A tyrosine projects from a helix of the target, beside a hydrophobic strip of leucine and alanine with an aspartate at either end. This surface, on ABC-three component system middle component 6 from Methanobrevibacter, is where our binder, a nanobody, is modelled to sit. Every structure and outcome here comes from prediction, and none from an experiment.

Target: MILPNKFLEEKDSLLYVGALLLDKLDVPSSVSELWNQVNDNKSVNNYERFIITLDMLYVLNLIELKNDKIRRINNDS

Starting nanobody: DVQLVESGGGLVQPGGSLRLSCAASESLANINQVAWYRQGPGEQRELVAVIYNGGLPGYADSVKGRFTISRDNAKNMVYLLMSNLRPEDTAVYYCNRIRRDPWGQGTQVTVSS

The predicted pose of the binder on its target:
């Protein structure tokens, strides 16, 4: 019996927030620049979720940090 | 480069179900993420669901619990199963590798009694 469906739902929410952040990374952005673009989004909610989401994207190999800018990792290359 | 083609839209009554399909021209195994967007008349495209390589899904709050995204790498297909549809789900639905040109033509979903 899986009691903690909330934990699974929060993981799924971070996966959605990750896509919102990737959507904003058409142009590489610093952490603060990206935060300024998304800090009023209710799904992002707060800075801690934003940072955790960036960590998740990094672990999933979807973003990289180069020259103090966050960039999407493109599969086409 | 990679073409993503949407299909499966149609007219459906409130409370109904519909499955959208997204066919990829190249192997999905090499694509990190595919997302479904929707766009109502006069609105901006809204991200509604995403699926990452490995089958990890994410959903907007407005569709959570009603929509299911899945991928079948062997068939190069991504699906969006939409259940308990509401009039506000009416939109043109697009699949995309998250804001990458070119966008497909989309597939119209109309929820109306």
């Amino acid at each position: 019996m899986i009691l903690p469906n909330k934990f699974l739902e929060e993981k799924d929410s971070l996966l959605y927030v990750g896509a919102l952040l990737l959507d904003k990374l058409d142009v590489p952005s610093s952490v603060s620049e990206l935060w300024n673009q998304v800090n009023d989004n209710k799904s992002v909610n707060n800075y801690e979720r934003f940072i955790i989401t960036l960590d998740m994207l990094y672990v999933l190999n979807l973003i990289e940090l180069k020259n103090d800018k966050i960039r999407r990792i493109n599969n086409d290359s | 480069d990679v073409q993503l083609v949407e299909s499966g839209g149609g007219l459906v009554q409130p409370g109904g179900s519909l499955r959208l399909s997204c066919a990829a021209s190249e192997s999905l195994a090499n694509i990190n993420q595919v997302a479904w967007y929707r766009q109502g008349p006069g609105e901006q495209r809204e991200l509604v669901a995403v699926i990452y390589n490995g089958g990890l899904p994410g959903y907007a709050d407005s569709v959570k619990g009603r929509f299911t995204i899945s991928r079948d790498n062997a068939k190069n297909m991504v699906y969006l199963l939409m259940s308990n549809l509401r009039p506000e789900d009416t939109a043109v639905y697009y699949c995309n590798r998250i804001r990458r040109d070119p966008w497909g033509q989309g597939t119209q979903v109309t929820v109306s009694s």

Numbering is sequential along each chain and follows no antibody scheme. The nanobody's framework residues Leu47 and Ala60 rest on that tyrosine, Tyr16. CDR2 covers the strip, while CDR1 and CDR3 reach the target's tail, Arg72 to Asp76. Each mutant is made from the working design, the best so far.

## Mutant 1: positions 30, 32, 99

The nanobody mutations are Asn30 to Asp, Asn32 to Phe and Arg99 to Leu. On the target, Asn30 grazes Asn75, Asn32 contacts Leu62 and hydrogen-bonds to Asn75, and Arg99 pairs with Asp23. The modelled interaction gets far weaker. No reliable pose emerges; losing the salt bridge may contribute.

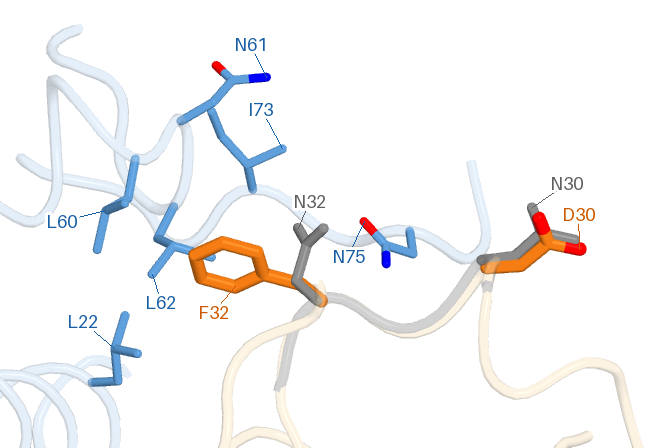
Asn32 to Phe and Asn30 to Asp on the earlier pose, with old side chains gray, new ones orange, and target residues including Leu62 and Asn75 blue. Throughout, dashed lines are the polar contacts of just the one model drawn; only those that persist from model to model count as bonds in the text.

## Mutant 2: position 52

Tyr52 to Leu replaces a CDR2 ring that touches target Leu15 and Leu62 and hydrogen-bonds to the backbone of Leu15 and Ala19. This is a much poorer predicted binder, with no dependable placement. Leucine probably cannot fill the ring's space.

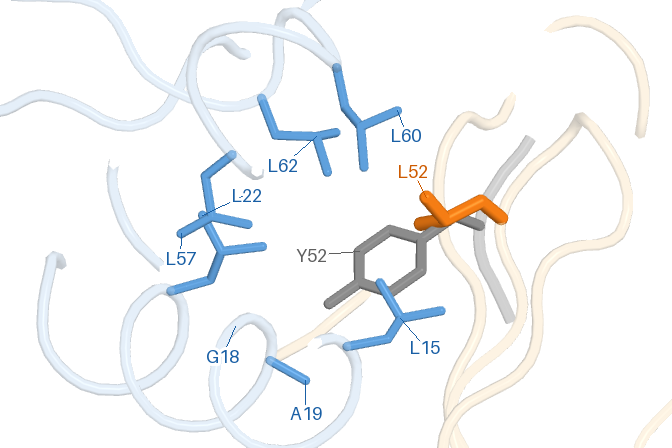
Tyr52 to Leu among target Leu15, Ala19 and Leu62.

## Mutant 3: positions 32, 58, 98

Asn32 to Lys, beside target Leu62 and Asn75, joins Gly58 to Ala and Ile98 to Leu. Gly58 skims the target helix, and Ile98 lies against its Ala19, Leu22 and Asp23. The set is predicted to impair binding. Lys32 reaches target Asn61, Ala58 presses on target Leu15 and Tyr16, and Leu98 keeps only Leu22 of its helix contacts. Their effects cannot be separated here.

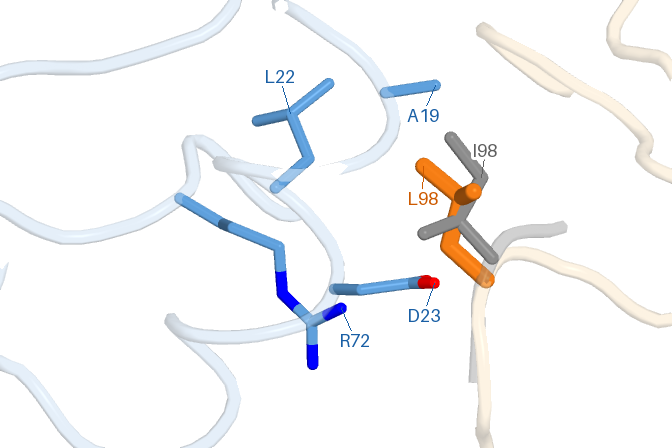
Ile98 to Leu beside target Ala19, Leu22 and Asp23.

## Mutant 4: position 32

Now Asn32 to Lys comes alone, replacing the amide bonded to target Asn75. The modelled interaction gets stronger, and this becomes the working design. Lysine still lies along target Leu62 and Asn75 but hydrogen-bonds to the Asn61 backbone. Its long chain likely supplies both nonpolar contact and the reach to a carbonyl.

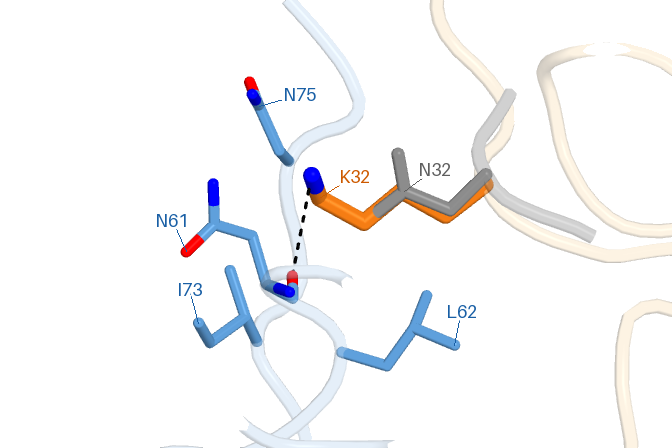
Asn32 to Lys beside target Asn61, Leu62 and Asn75.

## Mutant 5: position 98

Ile98 to Gly removes the CDR3 side chain touching target Ala19, Leu22 and Asp23. Predicted binding is about unchanged, so isoleucine stays. The backbone hydrogen bond to target Arg72 survives, and nanobody Tyr37 settles against Asp23, suggesting that the isoleucine side chain is dispensable.

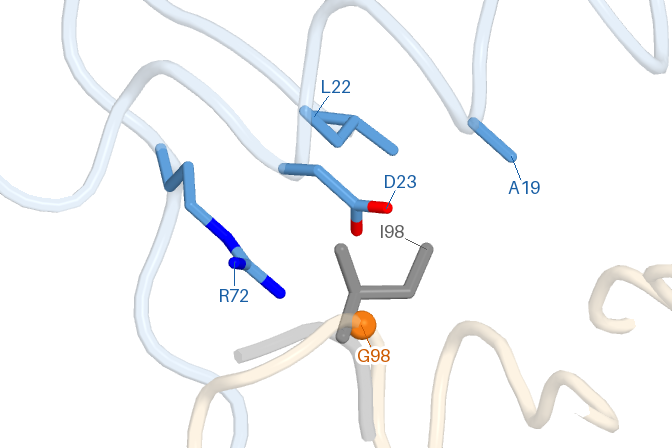
Ile98 to Gly near target Leu22, Asp23 and Arg72.

## Mutant 6: position 97

Arg97 to Lys shortens a CDR3 residue salt-bridged to target Asp76. The modelled interaction holds roughly steady, and arginine is retained. Nanobody Lys97 and Lys32 gain backbone hydrogen bonds to target Asn75, perhaps offsetting lost links to target Asn61, Asn74 and Asp76.

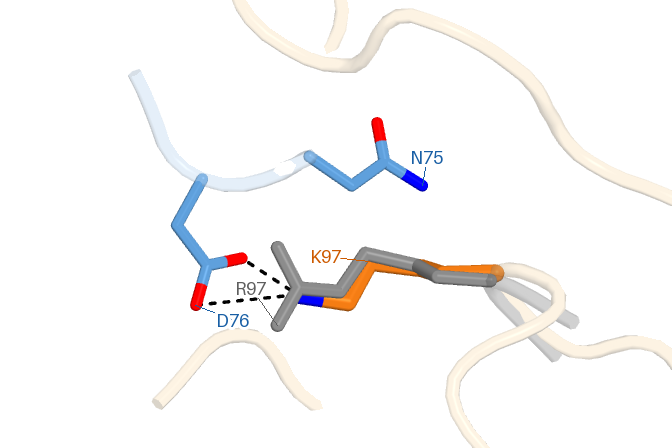
Arg97 to Lys beside target Asn75 and Asp76.

## Mutant 7: positions 30, 52, 58

Asn30 to Asp and Gly58 to Pro alter glancing contacts, while Tyr52 to Leu removes the ring against target Leu15 and Leu62. Predicted binding is severely impaired, leaving no trustworthy pose. Leu52 could suffice to explain this, as in mutant 2.

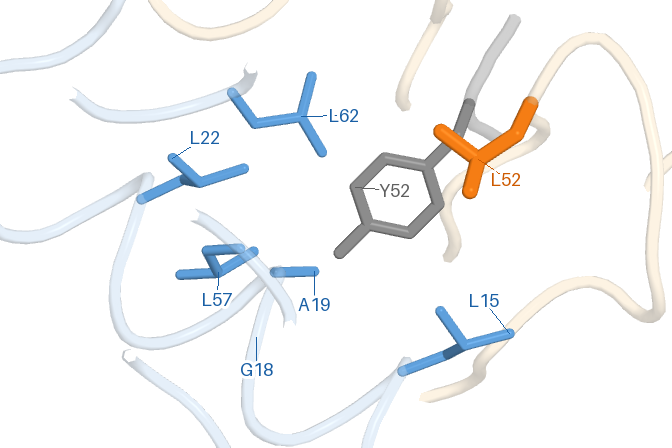
Tyr52 to Leu near target Leu15, Leu22 and Leu62.

## Mutant 8: positions 52, 58, 98

Tyr52 to Phe, Gly58 to Asp and Ile98 to Val change residues facing target Leu15, Asp12 and Leu22, respectively. The modelled interaction gets much weaker, and the pose is uncertain. Asp58 might repel Asp12, but no mutation is isolated.

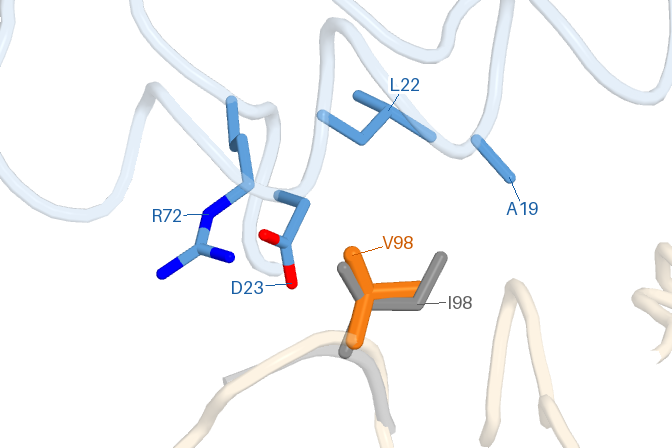
Ile98 to Val on the earlier pose, near target Ala19, Leu22 and Asp23.

## Mutant 9: position 57

Pro57 to Asp changes a CDR2 residue that brushes target Asp12 and Leu15. The result is a poorer predicted binder. Asp57 only grazes Leu15, and distant CDR3 loses links to target Asn74 and Asp76. Charge repulsion from Asp12 or a looser loop may be responsible.

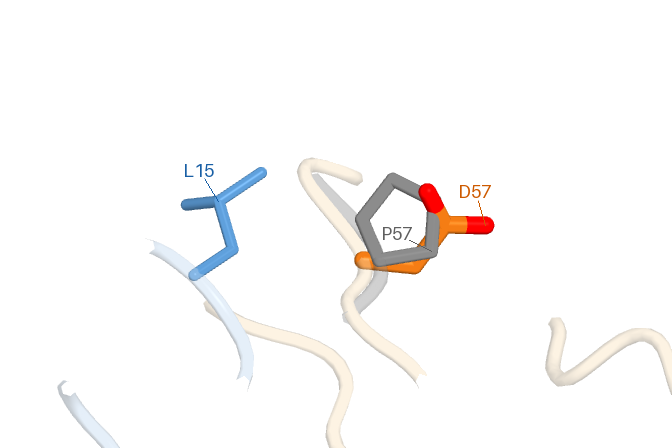
Pro57 to Asp beside target Leu15.

## Mutant 10: positions 30, 50, 100

Asn30 to Thr, at the rim, accompanies Val50 to Ile and Arg100 to Lys. Val50 touches target Ala19; Arg100 bonds to target Asn74 and Asp76. Together they weaken the modelled interaction. Ile50 still meets Ala19, but Thr30 and Lys100 make no lasting contact, so the lost arginine bonds are a plausible cause.

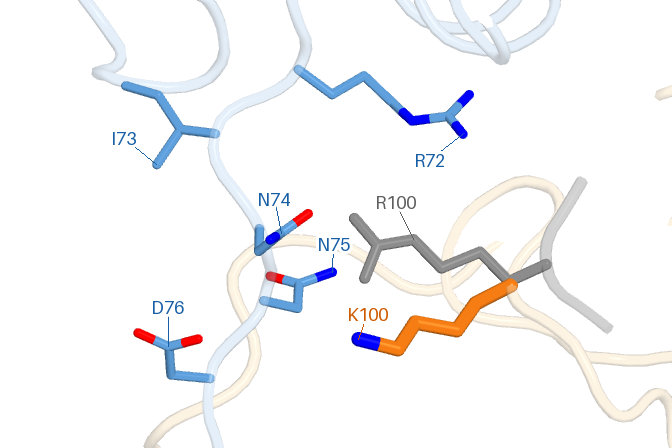
Arg100 to Lys near target Arg72, Asn74 and Asp76.

## Mutant 11: positions 29, 55, 59

Ala29 to Ser and Gly55 to Asp lie off the interface, while Tyr59 to Arg replaces a ring skimming target Asp12 and Tyr16. This is a better predicted binder, and all three are carried forward. Arg59 makes a salt bridge and a backbone hydrogen bond with Asp12. As the only one of the three in steady contact, it is the likeliest contributor, though untested alone.

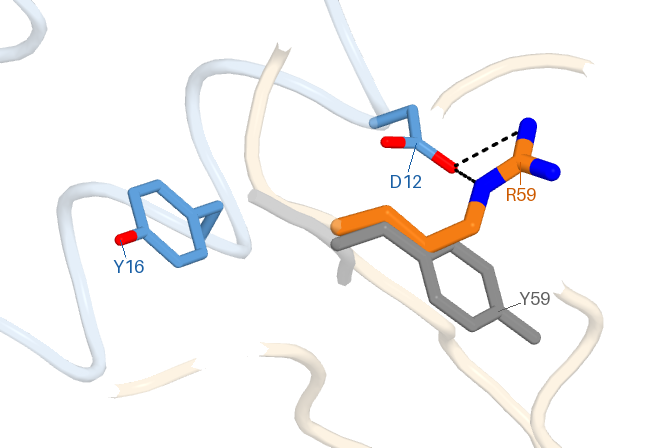
Tyr59 to Arg beside target Asp12 and Tyr16.

## Mutant 12: positions 32, 56, 59

Lys32 to Asp, Leu56 to Ala and Arg59 to Lys alter, in turn, the partners of target Asn61, of Leu15 and Leu60, and of Asp12. The modelled interaction weakens sharply, with no convincing pose. Aspartate cannot donate lysine's hydrogen bond and alanine covers less hydrophobic surface; either could matter.

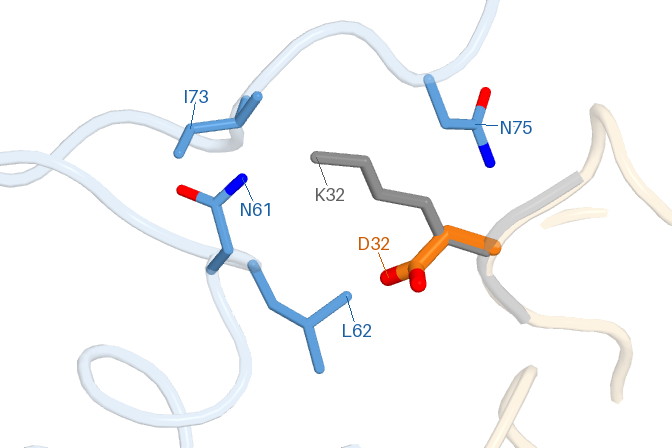
Lys32 to Asp on the earlier pose, near target Asn61, Leu62 and Asn75.

## Mutant 13: positions 52, 56, 98

Tyr52 to His, Leu56 to Ile and Ile98 to Val change residues covering the target strip from Leu15 to Leu22. They are predicted to impair binding greatly. His52 touches target leucines without tyrosine's hydrogen bonds, Ile56 loses target Leu60, and Val98 loses the bond to target Arg72. A smaller, more polar ring probably suits this strip poorly, though the blame may be shared.

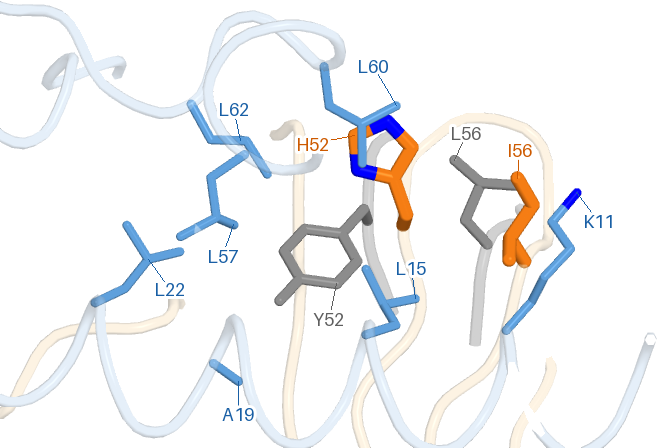
Tyr52 to His and Leu56 to Ile among target Leu15, Leu60 and Leu62.

## Mutant 14: positions 31, 98, 99

Ile31 to Thr changes a residue grazing target Asn75. With it come Ile98 to Leu, over the helix, and Arg99 to Lys, beside target Asp23 and Asp26. Predicted binding scarcely moves, and none is kept. Thr31 has no steady contact, Lys99 holds Asp23 but loses the Asp26 salt bridge, and Leu98 retains its backbone bond. This tolerance casts suspicion on Ala58 in mutant 3.

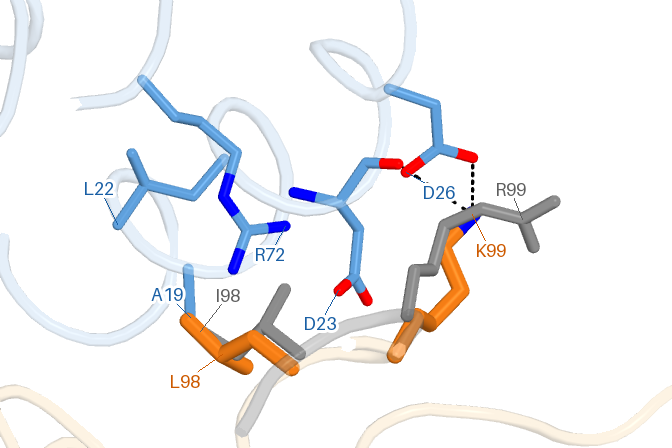
Ile98 to Leu and Arg99 to Lys near target Leu22, Asp23 and Asp26.

## Mutant 15: positions 31, 52, 98

Ile31 to Phe, near target Asn75, joins Tyr52 to Phe and Ile98 to Gly, which remove a hydroxyl and a side chain contacting the target helix. The modelled interaction strengthens, and all three enter the working design. Phe52 nestles among target Leu15, Ala19, Leu22 and Leu62; Phe31 finds no steady partner. Nanobody Arg97 joins Gly98 in backbone bonding to target Arg72. The ring apparently matters more than its hydroxyl, so mutant 8 more likely suffers from Asp58 or Val98.

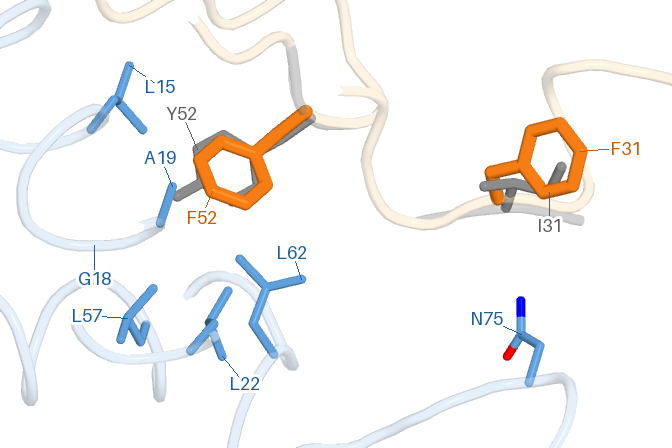
Tyr52 to Phe and Ile31 to Phe with target Leu15, Leu22, Leu62 and Asn75.

## Mutant 16: positions 32, 52, 58

Lys32 to Ile, Phe52 to Leu and Gly58 to Leu replace the partner of target Asn61, the ring on the strip and the glycine near target Tyr16. A far poorer predicted binder results, without a reliable pose. This fits the other Leu52 mutants, although all three mutations may contribute.

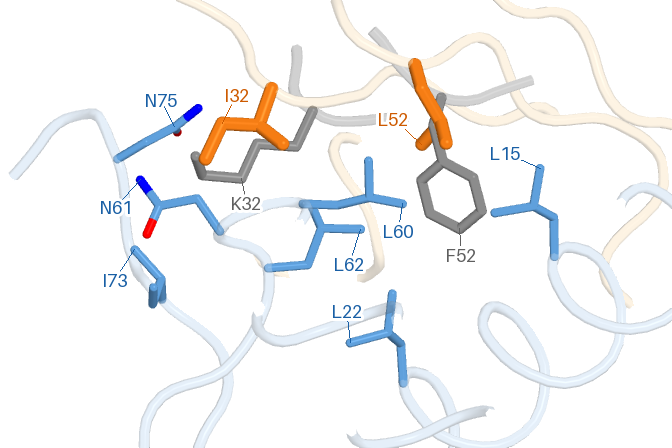
Lys32 to Ile and Phe52 to Leu near target Leu15, Asn61 and Leu62.

## What the target favors

Mutant 15 is the best overall, a far better predicted binder than the start.

Final nanobody: DVQLVESGGGLVQPGGSLRLSCAASESLSNFKQVAWYRQGPGEQRELVAVIFNGDLPGRADSVKGRFTISRDNAKNMVYLLMSNLRPEDTAVYYCNRGRRDPWGQGTQVTVSS

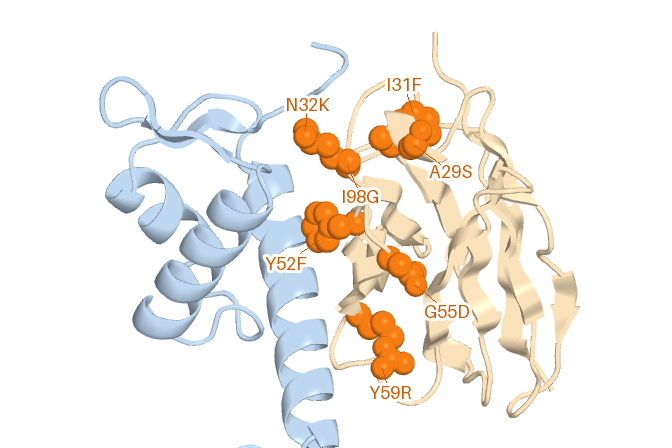
The final complex, with the target pale blue, the nanobody pale orange and side chains that differ from the start as orange spheres.

The predictions favor a hydrophobic center: phenylalanine or tyrosine at nanobody position 52, flanked by Val50 and Leu56, with the unvaried Leu47 and Ala60 on target Tyr16. Around it they favor long, positive side chains: Lys32 for the target's Asn61 backbone, Arg59 for its Asp12, Arg99 for its Asp23, and Arg97 and Arg100 for its Asp76. Lysine appears tolerable at 97 and 99, and position 98 seems to need only its backbone.

They disfavor leucine at nanobody position 52 and aspartate at 57. Less certainly, because the evidence comes from combined mutations, they also disfavor histidine at 52, replacing Gly58, and acidic or hydrophobic residues at 32.